Side-chain swaps in a nanobody designed against a Streptomyces DNA ligase

The target is an ATP-dependent DNA ligase from Streptomyces, possibly a single domain of it. Its site consists mostly of loops, with a short helical stretch, and mixes nonpolar and acidic side chains with exposed backbone.

Target sequence: MRAWRKYKARRTEDAIVAAITGSPAAPRALLLGRYDTAGRLRYVGRSTTLSQASGRAVAGFLNPTADHPWTGWTFSAGWGSRESLHVTLVVPELVVEVGVDVARDGAGRWRHPARWHRMRPELVPADTPRFEPGPTG

Starting nanobody: QVQLQESGGGLVQAGGSLRLSCAASGFTSSYPYMGWYRQAPGKEREFVAWITSKGATFYADSVKGRFTISRDNAKNTVYLQMNSLKPEDTAVYYCARFGYSGGKIYLYWGQGTQVTVSS

Predicted starting complex, target first:
């Protein structure tokens, strides 16, 4: 456990949309990725449910793909859940800005859903921070 | 192979208009993002606009309302209509297109076209 925290400080962070829940025309949540130093696309966390307006805006930038580094992966429906989350894999090209807290799991992923702020279509994936693995890797 | 060819640059007075074109060839898919970046002397390259194959558009705040991006998918060509030009718009304009292969995004660039806006 950390010895101290800076008073629930909130920061926005950039991440790559790599998968969604819902449909490509009406996405509900975003599954977010970042590249590690070896160039692998790591899952970093998911967003909160998008508003209808945000979902419509995001939908215009989504491209479902079978050519994806997460092909064959399963995702938990929620923390501690045994249910698999149904996702649609998308080309990992859209950068978004989300609000995150400091809590991380053992793999270095965000412990809690990240709050949607906005799309950053002017950024490319290379502009996002690198994935920092946790103690377990 | 992969080629991006820009045209339409030139010298124009402030308040005037130009239309840039970028034709893409040698790509094996209609993969979806094409757009424009620009670089003024001594400055970093900056995003201007891009458009997806489905027609979704995004603009830098500095050009919003003045520039319009469009595309002709049959010709694999993107256009940038630039209205109400300002001296601050003076730059080399680069066409850009994404490719996606092996789980990675690649950017392809044209050689650039000069736009000069005189006061």
């Amino acid at each position: 456990m950390r010895a101290w925290r800076k008073y629930k400080a909130r920061r926005t962070e950039d991440a790559i949309v790599a998968a969604i829940t819902g449909s490509p025309a009406a996405p509900r949540a975003l599954l977010l990725g970042r590249y590690d130093t070896a160039g692998r696309l790591r899952y970093v966390g998911r967003s909160t449910t998008l508003s209808q307006a945000s979902g419509r805006a995001v939908a215009g930038f989504l491209n479902p793909t079978a050519d994806h580094p997460w092909t064959g992966w399963t995702f938990s429906a929620g923390w501690g859940s045994r249910e698999s989350l149904h996702v649609t894999l998308v080309v990992p090209e859209l950068v978004v800005e989300v609000g995150v807290d400091v809590a991380r799991d053992g793999a270095g992923r965000w412990r809690h859903p990240a709050r949607w702020h906005r799309m950053r279509p002017e950024l490319v994936p290379a502009d996002t921070p690198r994935f920092e693995p946790g103690p377990t890797g | 192979q992969v080629q991006l060819q820009e045209s339409g640059g030139g010298l124009v007075q402030a308040g005037g208009s130009l239309r840039l074109s970028c034709a893409a060839s040698g790509f094996t898919s209609s993969y979806p993002y094409m757009g424009w970046y620009r670089q003024a002397p001594g400055k970093e390259r900056e995003f201007v606009a891009w458009i997806t194959s489905k027609g979704a558009t995004f603009y830098a705040d500095s050009v919003k309302g003045r520039f319009t991006i469009s595309r002709d998918n049959a010709k694999n060509t993107v256009y940038l209509q630039m209205n109400s030009l300002k001296p601050e718009d003076t730059a080399v304009y680069y066409c850009a297109r994404f490719g996606y292969s092996g789980g990675k995004i690649y950017l392809y660039w044209g050689q650039g076209t000069q736009v000069t806006v005189s006061s």

Residues are numbered sequentially along each chain, not by an antibody scheme. Every structure and every gain, loss or tie described here is computed rather than measured. The starting nanobody serves as the first lead.

Relative to the starting design, the CDR3 swap I105V is predicted to strongly favor complex formation. Valine keeps isoleucine's contacts with target P92 and E93 and adds target P125. Binder Y37 gains a hydrogen bond to the target E122 backbone, while binder F98 trades target V124 for P125. The smaller side chain may let the surfaces settle closer together. This variant becomes the current lead.

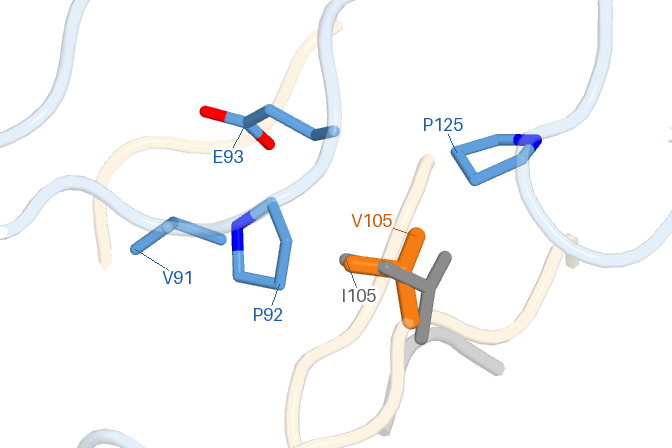
I105V beside target V91, P92, E93 and P125, with the old side chain gray, the new one orange and target residues blue. Here and below, any dashes link polar atoms that lie close in one sampled model; some don't hold up in repeat predictions, and the text doesn't count them.

The F98L variant, also in CDR3, is expected to gain affinity. Phenylalanine rests against target E93 and P125, whereas leucine only grazes target E93 and V124. The position stays hydrophobic with less bulk, but the contacts do not explain the gain. The swap is carried forward.

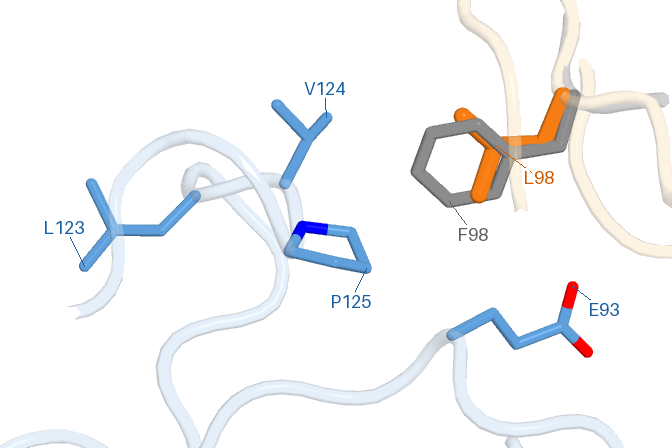
F98L beside target E93, L123, V124 and P125.

With Y100R installed in CDR3, the nanobody is predicted to be a far inferior binder. Tyrosine lies against target D67, V91 and P92 and hydrogen-bonds to the D67 backbone, while the arginine variant cannot be placed reliably. Although arginine complements aspartate in charge, it is probably a poor substitute for a ring against valine and proline. The lead keeps Y100.

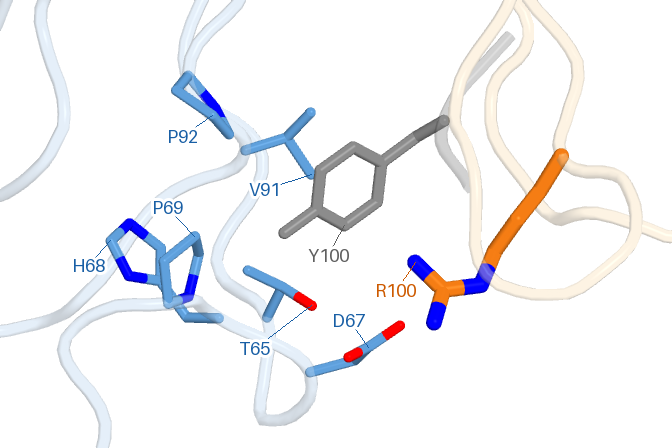
Y100R, overlaid on the lead's pose, near target D67, V91 and P92.

A variant combining P32T in CDR1, K54Q and A56S in CDR2, and G103R in CDR3 is computed to bind better. T32 keeps proline's contact with target E93, adds a hydrogen bond to it and reaches target N63. Q54 retains lysine's contact with target G60 and its hydrogen bond to the L62 backbone, but drops the one to A59. S56 stays against target G60 and F61 and adds a hydrogen bond to the G60 backbone.

At binder position 103, glycine's backbone hydrogen bond to target Y35 gives way to an arginine that lies along target D67, H68 and P69, forming a salt bridge with D67 and a hydrogen bond to the H68 backbone. Among other shifts, binder S53 gains a hydrogen bond to target N63, and binder K104 leaves target Y35 and G39. The new polar contacts plausibly help, though this variant cannot separate the swaps. All four enter the lead.

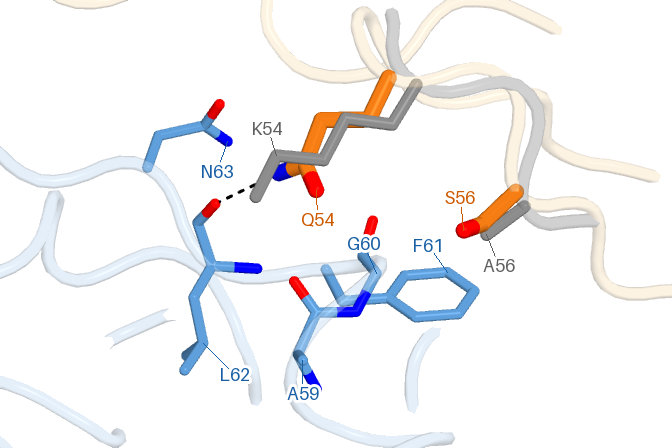
K54Q and A56S beside target A59 through N63.

The R103L variant is modelled as a much worse binder than the current lead. Leucine can supply neither the salt bridge to target D67 nor a side-chain hydrogen bond to target H68, and no dependable binding geometry emerges. Since earlier leads tolerate glycine here, nonpolar bulk beside this acidic loop may carry its own cost. R103 stays.

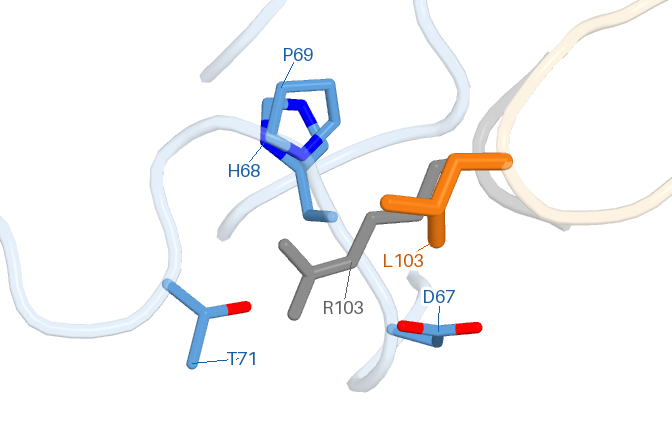
R103L, overlaid on the lead's pose, near target D67, H68, P69 and T71.

Relative to the current lead, Y100D is predicted to strongly disfavor complex formation. It removes the ring that now covers target T65, D67, V91 and P92, and the nanobody's placement becomes uncertain. Repulsion from target D67 may contribute, but losses with both charges point to the missing ring as the shared cause. The swap is dropped.

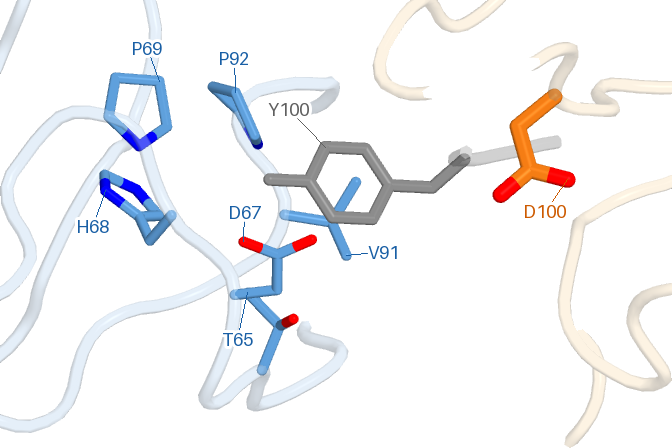
Y100D, overlaid on the lead's pose, near target T65, D67, V91 and P92.

The V105L variant is expected to lose a great deal of affinity. Leucine touches target P92 and E93 just as valine does, so the contacts leave the loss unexplained. With isoleucine also faring worse than valine, the space may be too tight for an extra carbon. V105 is retained.

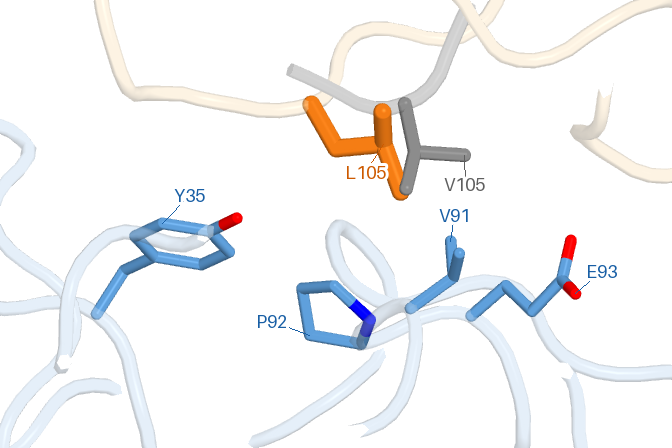
V105L beside target Y35, V91, P92 and E93.

With the reversion Q54K installed, the nanobody is predicted to be a roughly equivalent binder. Lysine keeps the hydrogen bond to the target L62 backbone and regains the one to A59. Contact with target G60 is lost, as is the bond from binder S53 to target N63. These changes seem to balance, suggesting that K54Q contributes little to the earlier combined gain. The lead keeps Q54.

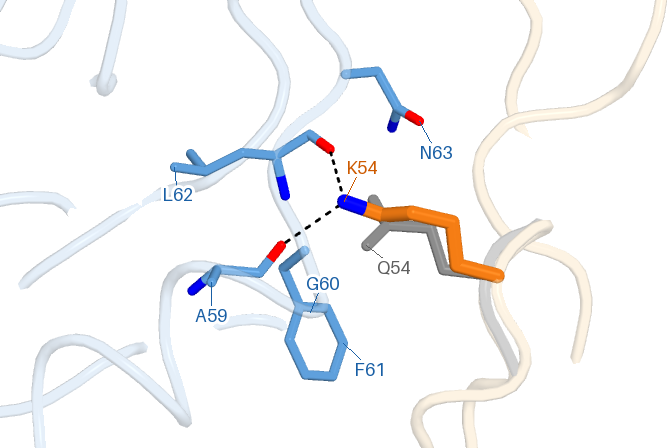
Q54K beside target A59 through N63.

The variant carrying T32G and Y33P in CDR1, together with Q54K and R103G, is computed to bind far worse. G32 gives up threonine's hold on target N63 and E93. P33 still meets target E93 but loses tyrosine's packing and backbone hydrogen bond with target F61. K54 keeps the bond to target L62, while G103 lacks the salt bridge and only brushes target P69. The nanobody shifts, and its W50 and T52 lose hydrogen bonds to the target backbone. No single swap can be blamed, although Q54K is about neutral alone. None is kept.

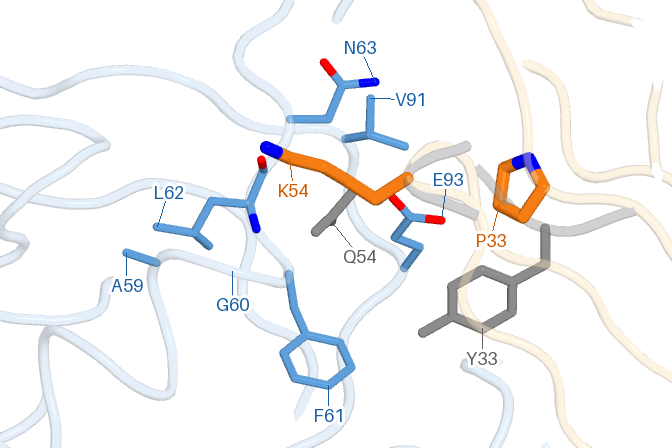
Q54K and Y33P, with the lead overlaid on the new pose, near target F61, L62, N63 and E93.

A variant with Y33P, S56A, F58A and R103G, spanning all three CDRs, is modelled as a much worse binder than the current lead. P33 and A58 both lose target F61, keeping only target E93 and P121, respectively. A56 lacks serine's hydrogen bond to target G60, G103 makes only glancing contacts, and binder T32 disengages from target N63 and E93. Removing two rings from target F61 along with the salt bridge probably matters, but their shares are unknown. The lead is unchanged.

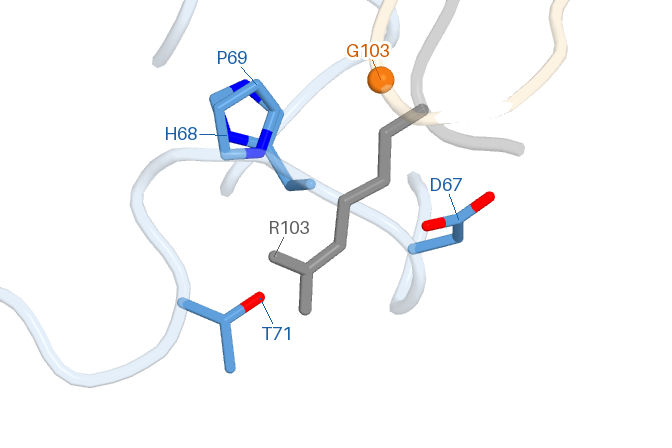
R103G beside target D67, H68, P69 and T71.

Relative to the current lead, R103I is predicted to strongly disfavor complex formation. Arginine's polar links to target D67 and H68 are removed, and the variant has no well-defined placement. As with leucine, a branched hydrocarbon appears ill-suited to a loop offering negative charge and exposed backbone. The swap is not adopted.

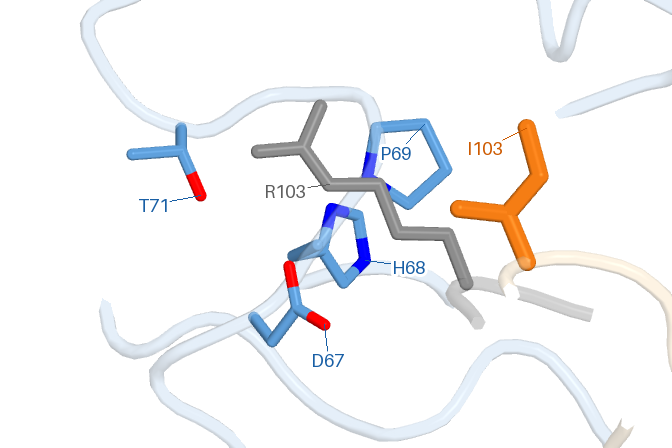
R103I, overlaid on the lead's pose, near target D67, H68, P69 and T71.

The W50E variant, in CDR2, is expected to lose much of the lead's affinity. Tryptophan sits against target P121 and hydrogen-bonds to its backbone, whereas glutamate yields no reliable arrangement. It offers neither a broad ring nor a side-chain hydrogen bond donor, and it may repel nearby target E122. W50 remains.

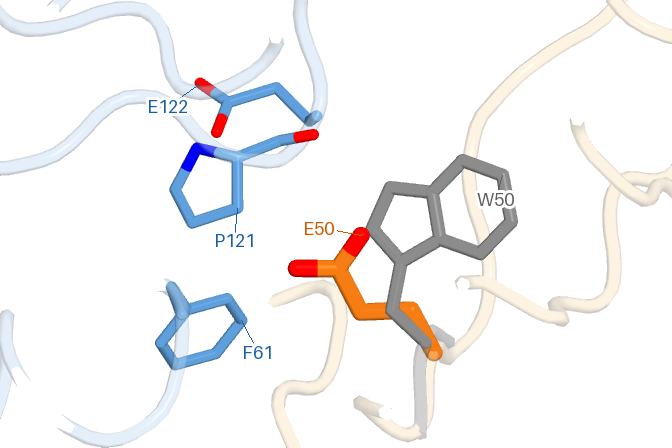
W50E, overlaid on the lead's pose, near target F61, P121 and E122.

With Y33N in CDR1 and W50P, S56T and F58Y in CDR2, the nanobody is predicted to be a far inferior binder. N33 hydrogen-bonds to target E93 but leaves target F61. P50 loses the hydrogen bond to target P121 and scarcely reaches it. T56 reproduces serine's contacts, and Y58 keeps target P121 but loses F61. Reduced aromatic packing is a plausible cause, though no swap is isolated. All four are discarded.

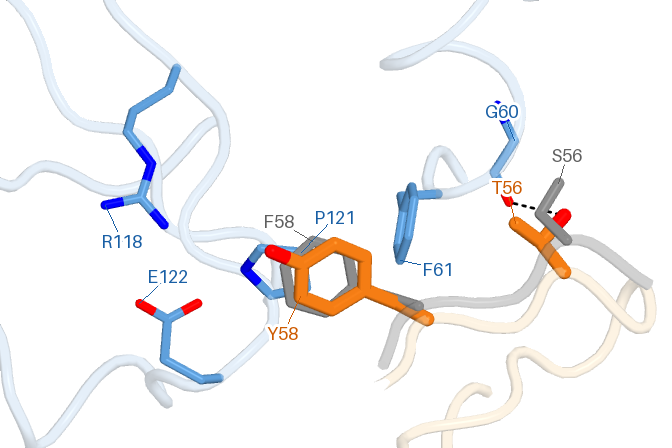
F58Y and S56T beside target G60, F61, R118, P121 and E122.

The T32Y variant is computed to bind far worse. Threonine fits against target N63 and E93 and hydrogen-bonds to the latter, while the tyrosine variant cannot be positioned with confidence. Both residues carry a hydroxyl, and the compact proline is tolerated in earlier leads, so tyrosine is probably too large. T32 stays.

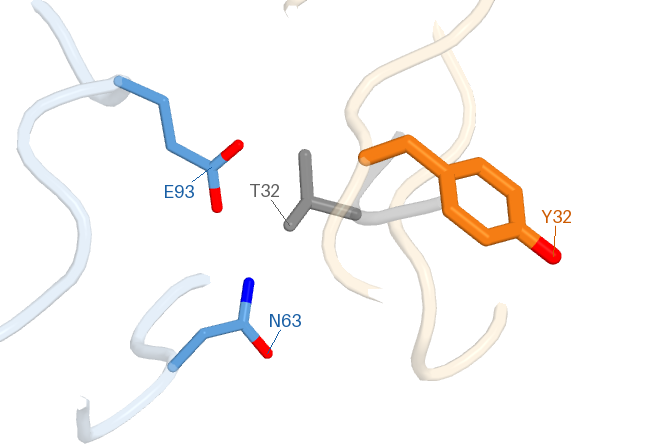
T32Y beside target N63 and E93.

The L98Q variant is modelled as a much worse binder than the current lead. Leucine only skims target E93, yet glutamine leaves the complex without a trustworthy geometry, so direct contacts explain little. Both phenylalanine and leucine support an interface, suggesting that a nonpolar side chain here helps shape CDR3. L98 is retained.

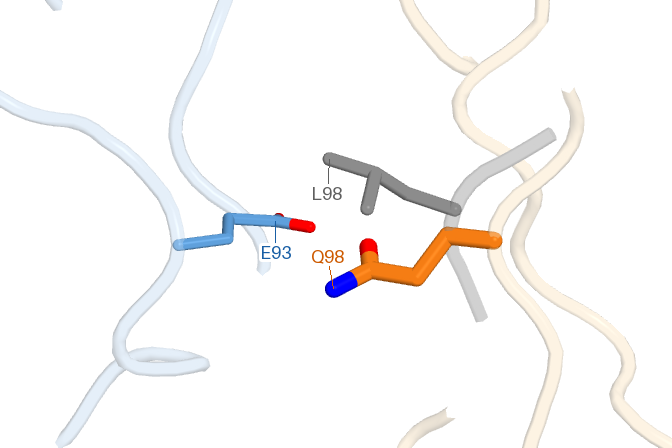
L98Q, overlaid on the lead's pose, near target E93.

The best design overall carries P32T, K54Q, A56S, F98L, G103R and I105V. It is predicted to bind far better than the starting nanobody, and its interface is modelled with confidence.

Final nanobody: QVQLQESGGGLVQAGGSLRLSCAASGFTSSYTYMGWYRQAPGKEREFVAWITSQGSTFYADSVKGRFTISRDNAKNTVYLQMNSLKPEDTAVYYCARLGYSGRKVYLYWGQGTQVTVSS

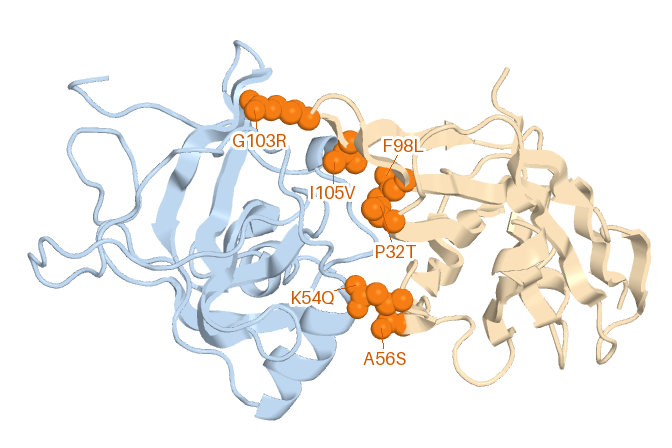
The final complex, with the target pale blue, the binder pale orange and side chains that differ from the start as orange spheres.

The predictions favor a binder that sets aromatic rings against this target's nonpolar residues: Y100 on target V91 and P92, W50 on target P121, and Y33 and F58 on target F61, although the evidence for that pair comes only from combined swaps. They favor arginine at binder position 103 to pair with target D67, a compact valine at 105 against target P92 and E93, and a nonpolar leucine at 98. Small hydroxyl side chains at binder positions 32 and 56 appear to suit target E93 and the G60 backbone, while position 54 accepts glutamine or lysine. The changes to avoid in the binder are charged replacements for the rings at 50 and 100, branched hydrocarbons at 103, extra bulk at 32 or 105, and a polar amide at 98.